Review of a minibinder against a Ku C-terminal domain-containing protein

The binder covered a mostly helical surface of a Ku C-terminal domain-containing protein from an unclassified Micromonospora. A strip of leucine, methionine and alanine ran along this surface, with charged side chains at its edges.

The target sequence, possibly one domain of the protein, was: MIVNAGSPYTDRLRDLLVDMLLAAGDTPGAVRVRREEFARHPTAAGYRSLIDTVETAGGDDPAAWALGMLRDRITQQPAYASELVDVLLAVGRDDQAWEEALHHRWWLGGPQWQTLLARRAATHPEEAIQPYRDLVEQAILNSADKRRYRRAVALLPALRAVYQAIGEHAAFGQYLAELRVEHKRRPTFLNPITG

The starting design, a minibinder of 89 residues, was: SVDEDEEIVAQLAAFKRAMQEAAANGEIDPEAELEQLERLFANWKARQRRARRQGGGGNRRLRERLARIQPNILIRAALFYLRVIEAAE

Predicted starting complex, target first:
Amino acid sequence: MIVNAGSPYTDRLRDLLVDMLLAAGDTPGAVRVRREEFARHPTAAGYRSLIDTVETAGGDDPAAWALGMLRDRITQQPAYASELVDVLLAVGRDDQAWEEALHHRWWLGGPQWQTLLARRAATHPEEAIQPYRDLVEQAILNSADKRRYRRAVALLPALRAVYQAIGEHAAFGQYLAELRVEHKRRPTFLNPITG
Amino acid sequence: SVDEDEEIVAQLAAFKRAMQEAAANGEIDPEAELEQLERLFANWKARQRRARRQGGGGNRRLRERLARIQPNILIRAALFYLRVIEAAE
Repeated sequence: MIVNAGSPYTDRLRDLLVDMLLAAGDTPGAVRVRREEFARHPTAAGYRSLIDTVETAGGDDPAAWALGMLRDRITQQPAYASELVDVLLAVGRDDQAWEEALHHRWWLGGPQWQTLLARRAATHPEEAIQPYRDLVEQAILNSADKRRYRRAVALLPALRAVYQAIGEHAAFGQYLAELRVEHKRRPTFLNPITG
Repeated sequence: SVDEDEEIVAQLAAFKRAMQEAAANGEIDPEAELEQLERLFANWKARQRRARRQGGGGNRRLRERLARIQPNILIRAALFYLRVIEAAE
């Protein structure tokens, strides 16, 4: 067998199958294809595909079903907390996404935290300060990442904006000074950032 | 239009026979088969758009049957390919 399971080929084939079922007027079949894949692998990408199909077909909102599937899955496979947070963000439940992220913080990756922090900082900037600083320092300490200093530096403009939103510009400058002292053995680290 | 409809039926019959032969031999190139499914479905959609613009000329009953039959053949092919993939897991 030359076909690999879970490949982009499989995703394309499901998309084509759904399109053909919709064109044939079998809207329950199209939704069922998406629901079955979500039940097998409850991912945020699968949720987006499911909601797109339901909206085209005119079906019931699947959000409660999808969130229930994820919460059940997490009891046995806690790494699915990452997908739960992403689905909560997709359905606009930002407060719940934040609380789940704090509860499951070790299962979430840096890119997810950047999204969470950007959304939280828009309404509660004071709550985003320490988690942003944690994210910067975690990026620096990732010794397996050849680009760790570049990734850490890329986070600093957003953190500066959060400090500005709460009127604490001087505190950001002090934070940069603290980072330079703490990581002075890494001489290229803060050269591109001033201020 | 009638000539195009008959050509589509012939193409779908040939595709179905090729599918059955590939399954019997156990030799499937999934990328090539997916590309062919995509082309056949795109061609079907384009023909439906042209037919709607041009009105109801020709045999309306045959066109309506073809509209139902063409997606069903392609749906069965896609389900067959998914079953093959799932069996490899």

All structures and binding changes described here were predicted by computation, and none was observed in an experiment.

At the start, the binder's second helix laid Leu34, Leu37, Phe41 and Trp44 along the strip, and its third helix added Leu74, Ile75, Ala78, Leu79 and Leu82. Binder Glu31 and Glu38 formed salt bridges with target Arg12, as did binder Glu86 with target Arg40. A script chose the edits, and each design was made from and compared with the incumbent, the best design up to that point.

Calculations indicated that Leu37His and Leu82Phe together strongly disfavored complex formation. Binder Leu37 had rested on target Leu16, and binder Leu82 on target Leu13 and Arg14. The variant could not be placed reliably on the target, so its contacts were unknown. A polar histidine may have suited the strip poorly, or the rigid phenylalanine may have crowded it, but neither edit was isolated. The starting design remained the incumbent.

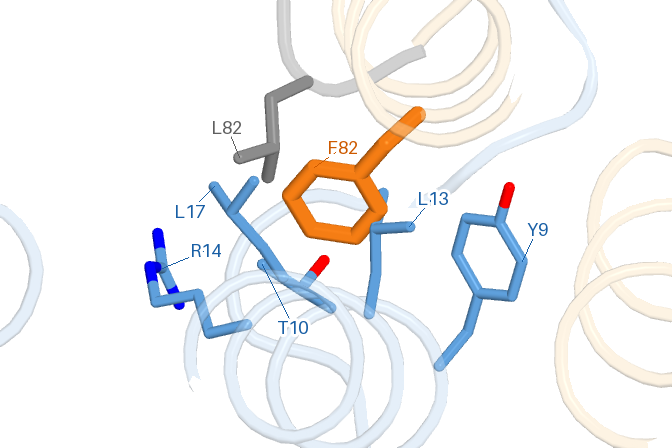
Leu82Phe is overlaid on the earlier design's pose near target Leu13, Arg14 and Leu17, with the old side chain gray, the new one orange and target residues blue. Here and below, any dashes link polar atoms that lie close in one sampled model; the discussion ignores those that don't recur across predictions.

Glu86Tyr, in the third helix, was predicted to improve binding. In place of the glutamate's salt bridge, the tyrosine lay against target Ala5 and Arg40 and formed a hydrogen bond to target Arg14. Binder Ile85 also gained contact with target Asn4 and Thr10. This broader fit may have outweighed the lost charge pair, since salt bridges exposed to water often contribute little. The edit was carried forward.

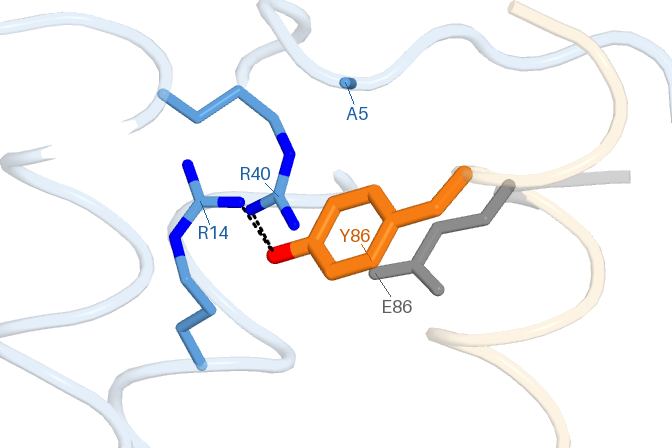
Glu86Tyr is shown with target Ala5, Arg14 and Arg40.

Leu12Ser with Tyr86Arg seemed to hurt predicted binding. Binder position 12, in the first helix, had no lasting target contact as either residue. The new arginine still touched target Arg40 but brought a positive charge close to it and to target Arg14, which suggested repulsion. Binder Leu82 lost target Arg14, and binder Ile85 lost target Asn4 and Thr10. The pair was dropped.

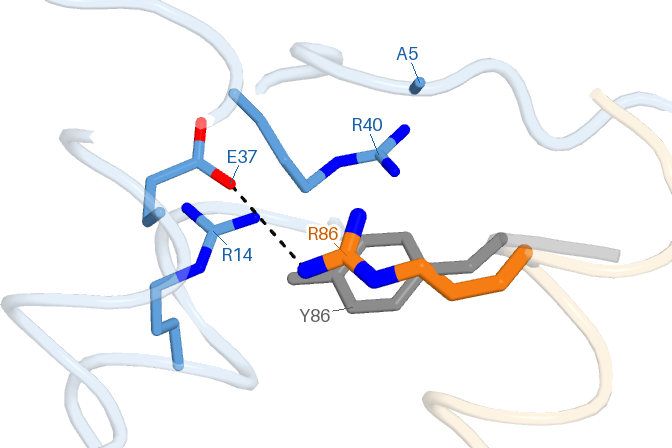
Tyr86Arg is shown with target Ala5, Arg14, Glu37 and Arg40.

Given Tyr86Arg alone, computed binding dropped sharply. The arginine again sat against the like charge of target Arg40, while the hydrogen bond to target Arg14 and the contacts of binder Ile85 disappeared. This edit was therefore enough to do harm, and the milder loss in the preceding design hinted that Leu12Ser had offset part of it. The incumbent kept Tyr86.

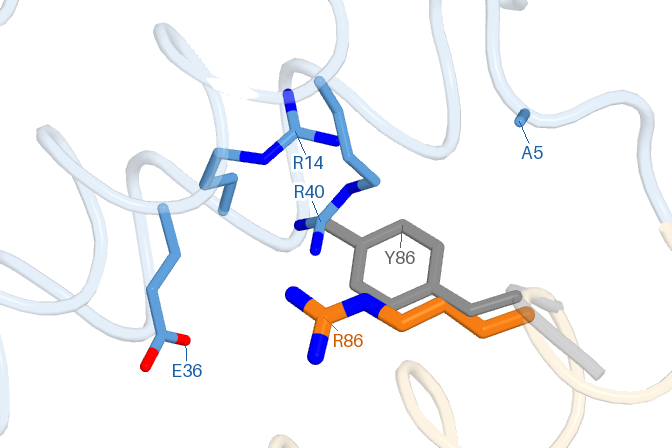
Tyr86Arg is shown with target Ala5, Arg14, Glu36 and Arg40.

For the binder carrying Leu12Ser and Lys16Ala, modelled association was favored over the incumbent. Neither first-helix position engaged the target steadily, before or after, although binder Tyr81 newly settled against target Leu13. An indirect effect on how the helices sat together was possible, but the contacts did not explain the gain or show which edit produced it. Both were carried forward.

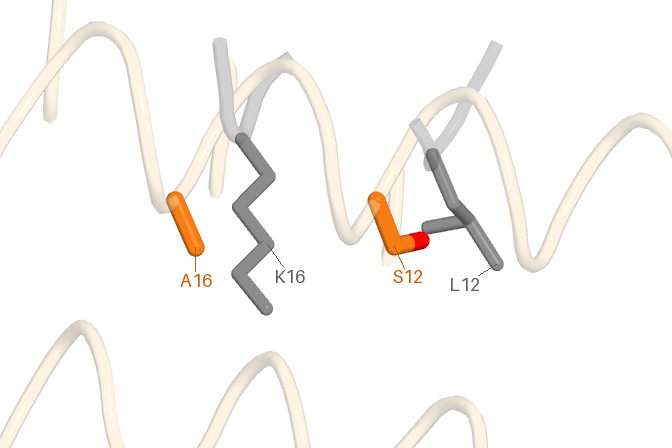
Leu12Ser and Lys16Ala are shown, with no target residue near enough to draw.

With Ile28Thr and Pro71Leu in place, predicted binding rose. Binder position 28, in a loop, made no sustained target contact in either form. Binder Pro71, in the third helix, had made none either, but leucine there reached target Met20, Ala23 and Ala24. Leucine offers more nonpolar surface than proline and generally suits a helix better, which made it the likelier contributor, although it was not tested alone. Both edits entered the incumbent.

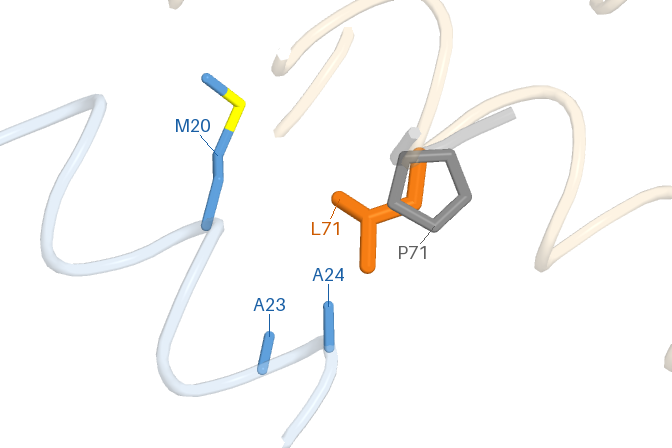
Pro71Leu is shown with target Met20, Ala23 and Ala24.

Calculations indicated that Ala78Glu with Glu89Ser disfavored complex formation. Binder Ala78 had touched only target Leu17, whereas glutamate pressed among target Leu13, Leu16, Leu17 and Met20 and hydrogen-bonded to the Leu17 backbone. Burying a charge there probably cost more than the added contact returned. At the binder's tail, Ser89 exchanged a salt bridge with target Arg40 for a hydrogen bond to the backbone of target Ala5. Binder Tyr86 gained a hydrogen bond to target Arg40 but lost one to target Glu37, and binder Ile85 left target Thr10. Neither edit was kept.

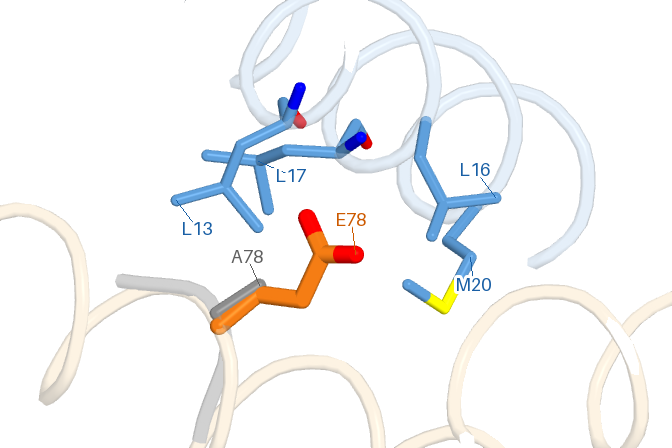
Ala78Glu is shown with target Leu13, Leu16, Leu17 and Met20.

Tyr81Phe had no clear effect on predicted binding. Both rings leaned on target Leu13 from the binder's third helix, so the tyrosine hydroxyl appeared dispensable for this nonpolar contact. The incumbent kept Tyr81.

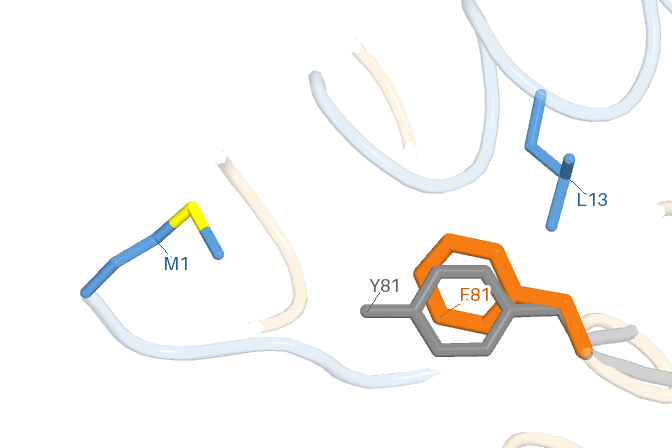
Tyr81Phe is shown with target Met1 and Leu13.

Pro30Glu with Val84Phe seemed not to matter for computed binding. Binder Pro30, in the second helix, had touched target Met1. The glutamate instead met target Val3 and Tyr9, with a backbone hydrogen bond to the latter. Binder position 84 held no persistent target contact as valine or phenylalanine, so the larger ring apparently added nothing to the interface. The incumbent stood.

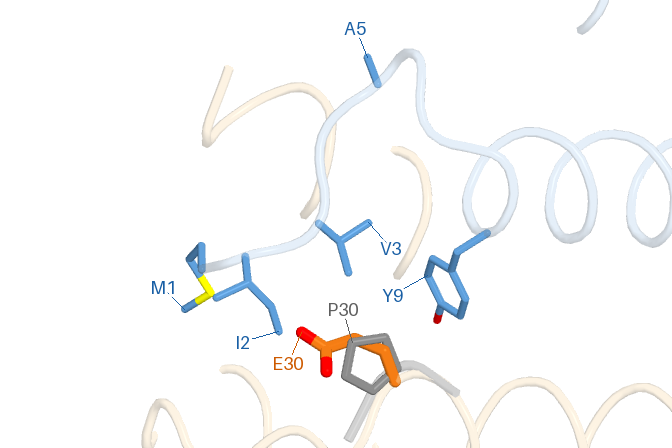
Pro30Glu is shown with target Met1, Val3 and Tyr9.

Given Glu38Val and Leu79Met, predicted binding stayed level. Binder Glu38 had paired with target Arg12 and rested on target Leu16, while valine lost the salt bridge and only grazed that leucine. Binder Met79 preserved the contact with target Leu17, as a similarly sized nonpolar side chain might. Unless the edits offset each other, the salt bridge was worth little. Neither was retained.

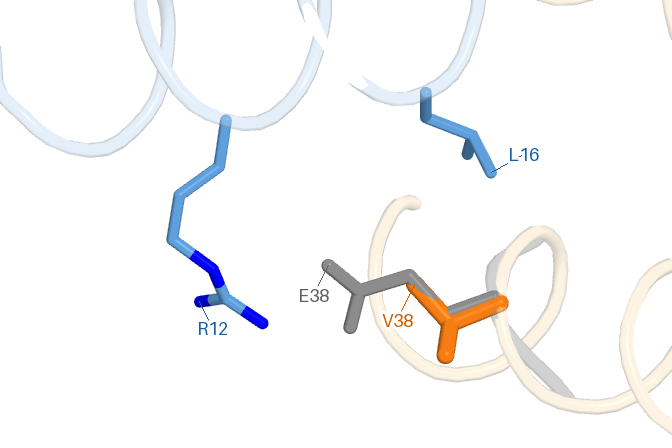
Glu38Val is shown with target Arg12 and Leu16.

For the binder carrying Tyr86Asn, modelled association was on par with the incumbent. Asparagine stayed against target Arg40 but gave up the tyrosine's hydrogen bonds to target Arg14, Glu37 and Arg40, and binder Glu89 lost its salt bridge. Neither the ring nor those bonds therefore seemed essential in this design. The earlier gain from tyrosine may have owed something to simply having an uncharged residue among the target's mixed charges. Tyr86 stayed.

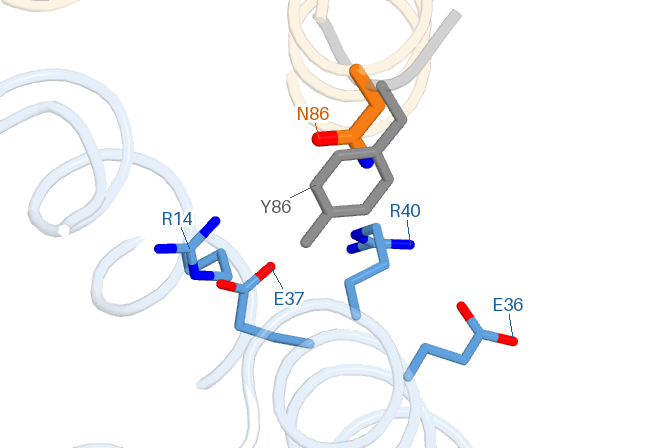
Tyr86Asn is shown with target Arg14, Glu36, Glu37 and Arg40.

With Glu38Ser and Tyr81Met in place, computed binding held steady. The serine lost the salt bridge to target Arg12 and scarcely reached target Leu16, while methionine took over the ring's contact with target Leu13. Binder Leu37 gained target Met20, and binder Glu89 parted from target Arg40. Both salt bridges again looked dispensable, as did a ring at binder position 81. The incumbent was unchanged.

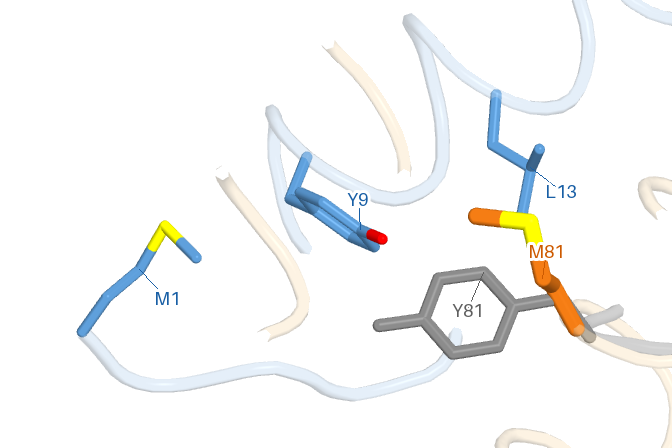
Tyr81Met is shown with target Met1, Tyr9 and Leu13.

Calculations indicated that Glu38Leu with Phe41Tyr was neutral toward complex formation. The leucine kept contact with target Leu16, and binder Glu35 took over the pairing with target Arg12. Binder Tyr41 still covered target Leu16, Asp19 and Met20, losing target Ala23 but hydrogen-bonding to the side chain and backbone of that aspartate. The new bonds may only have replaced bonds to water. Neither edit was adopted.

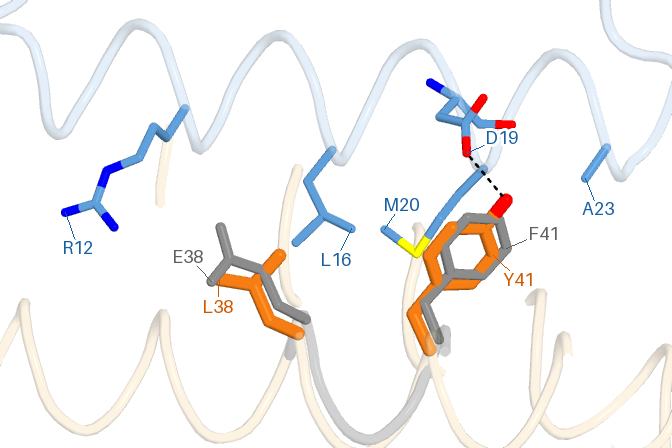
Phe41Tyr and Glu38Leu are shown with target Arg12, Leu16, Asp19, Met20 and Ala23.

Leu71Pro with Tyr86Glu, which restored two starting residues, weakened predicted binding. Proline gave up the leucine's hold on target Met20, Ala23 and Ala24. Glutamate regained its salt bridge with target Arg40 but lacked the tyrosine's hydrogen bonds, while binder Ile85 lost target Thr10 and binder Glu89 lost its own bridge. The result agreed with the earlier gains without showing which reversal cost more. Both were discarded.

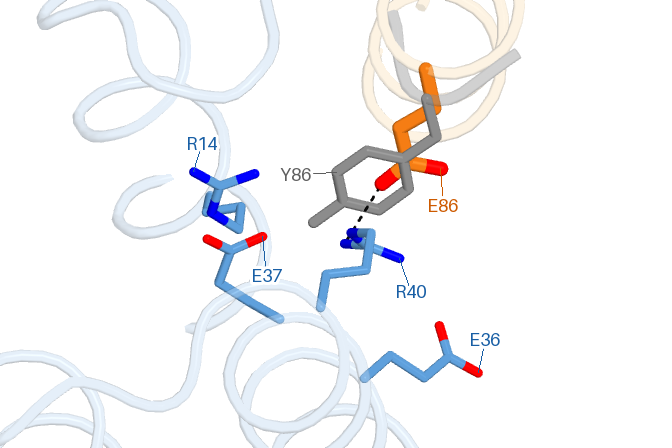
Tyr86Glu is shown with target Arg14, Glu36, Glu37 and Arg40.

Leu71Trp with Glu89Tyr seemed to hurt modelled binding. Tryptophan lay on target Met20, Leu21 and Ala24 and hydrogen-bonded to the Met20 backbone, but no longer met target Ala23. The tyrosine touched target Asn4 in place of the bridge to target Arg40. Binder Lys45 gained a salt bridge with target Asp19, yet binder Leu74, Leu82 and Ile85 lost target Met20, Arg14 and Thr10, respectively. One or both bulky rings may have shifted the third helix. The pair was not kept.

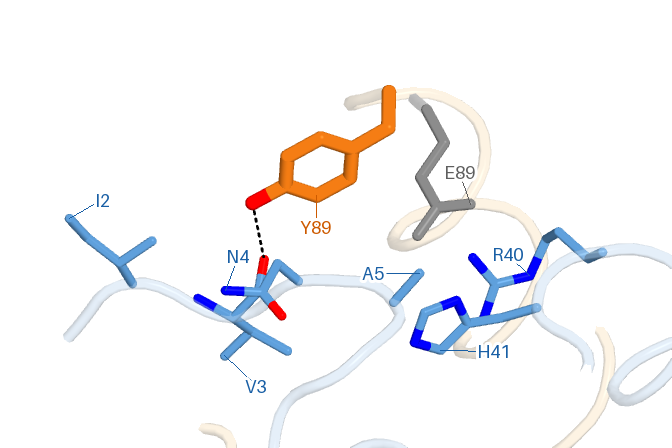
Glu89Tyr is shown with target Asn4, Ala5, Arg40 and His41.

Given Glu89Arg, predicted binding stayed level. The salt bridge with target Arg40 disappeared, and the arginine found no regular partner on the target. At the end of the chain, it could presumably swing away from like charges, as it had not at binder position 86. Losing this bridge was thus unlikely to explain the earlier setbacks that included edits to Glu89. The incumbent stood.

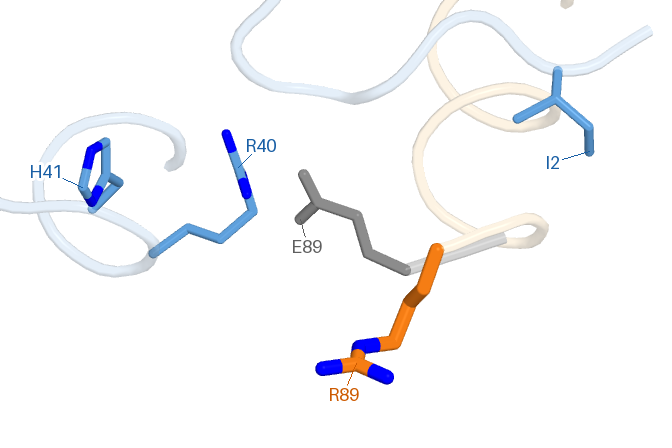
Glu89Arg is shown with target Ile2, Arg40 and His41.

For the binder carrying Leu71Ile, computed association was about equal to the incumbent's. Isoleucine retained target Met20 and Ala24 but not Ala23, suggesting that a medium-sized aliphatic side chain sufficed with either branching pattern. Leu71 was retained.

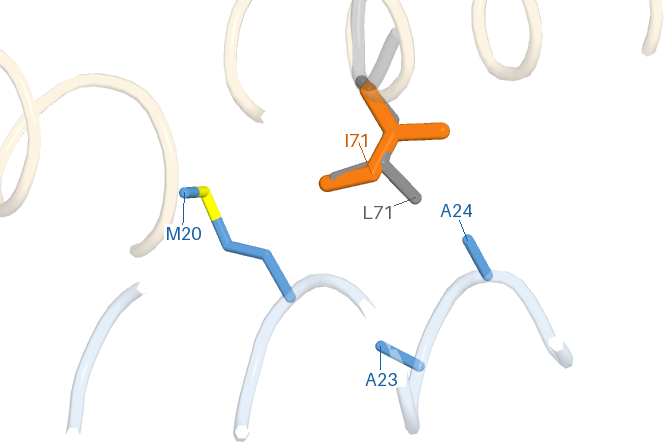
Leu71Ile is shown with target Met20, Ala23 and Ala24.

The best design overall carried Leu12Ser, Lys16Ala, Ile28Thr, Pro71Leu and Glu86Tyr. It was predicted to bind far better than the start, and its interface was modelled with confidence.

Its sequence was: SVDEDEEIVAQSAAFARAMQEAAANGETDPEAELEQLERLFANWKARQRRARRQGGGGNRRLRERLARIQLNILIRAALFYLRVIYAAE

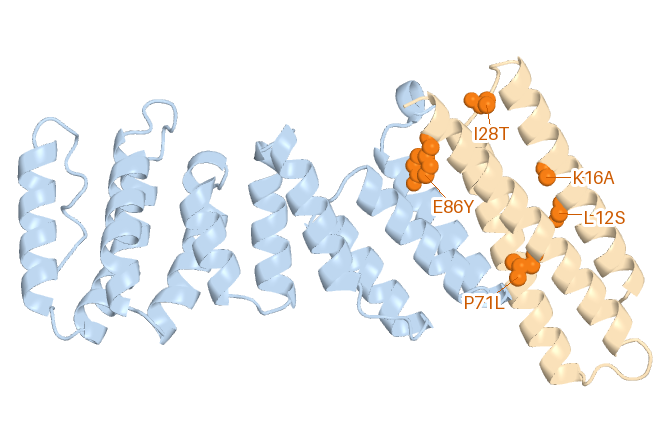
The final complex is shown with the target pale blue, the binder pale orange and the side chains that differ from the start as orange spheres.

Overall, the predictions favored nonpolar cover of the target strip from Leu13 to Ala24. Binder Leu34, Leu37, Phe41, Trp44, Leu74, Ile75, Ala78, Leu79 and Leu82 supplied most of it, though several were never varied. The favored designs extended this cover with leucine or isoleucine at binder position 71 and placed an uncharged tyrosine or asparagine at position 86, beside target Arg40. They also carried binder Ser12, Ala16 and Thr28, whose individual roles remained unresolved. Binder position 81 accepted tyrosine, phenylalanine or methionine, and the salt bridges from positions 38 and 89 appeared optional.

The clearest thing to avoid, according to the predictions, was arginine at binder position 86. Evidence from paired edits also argued, less firmly, against histidine at 37, glutamate at 78, phenylalanine at 82, and proline or tryptophan at 71. Extra hydrogen bonds did not reliably raise predicted binding, and well-fitted nonpolar side chains over the strip appeared to matter more.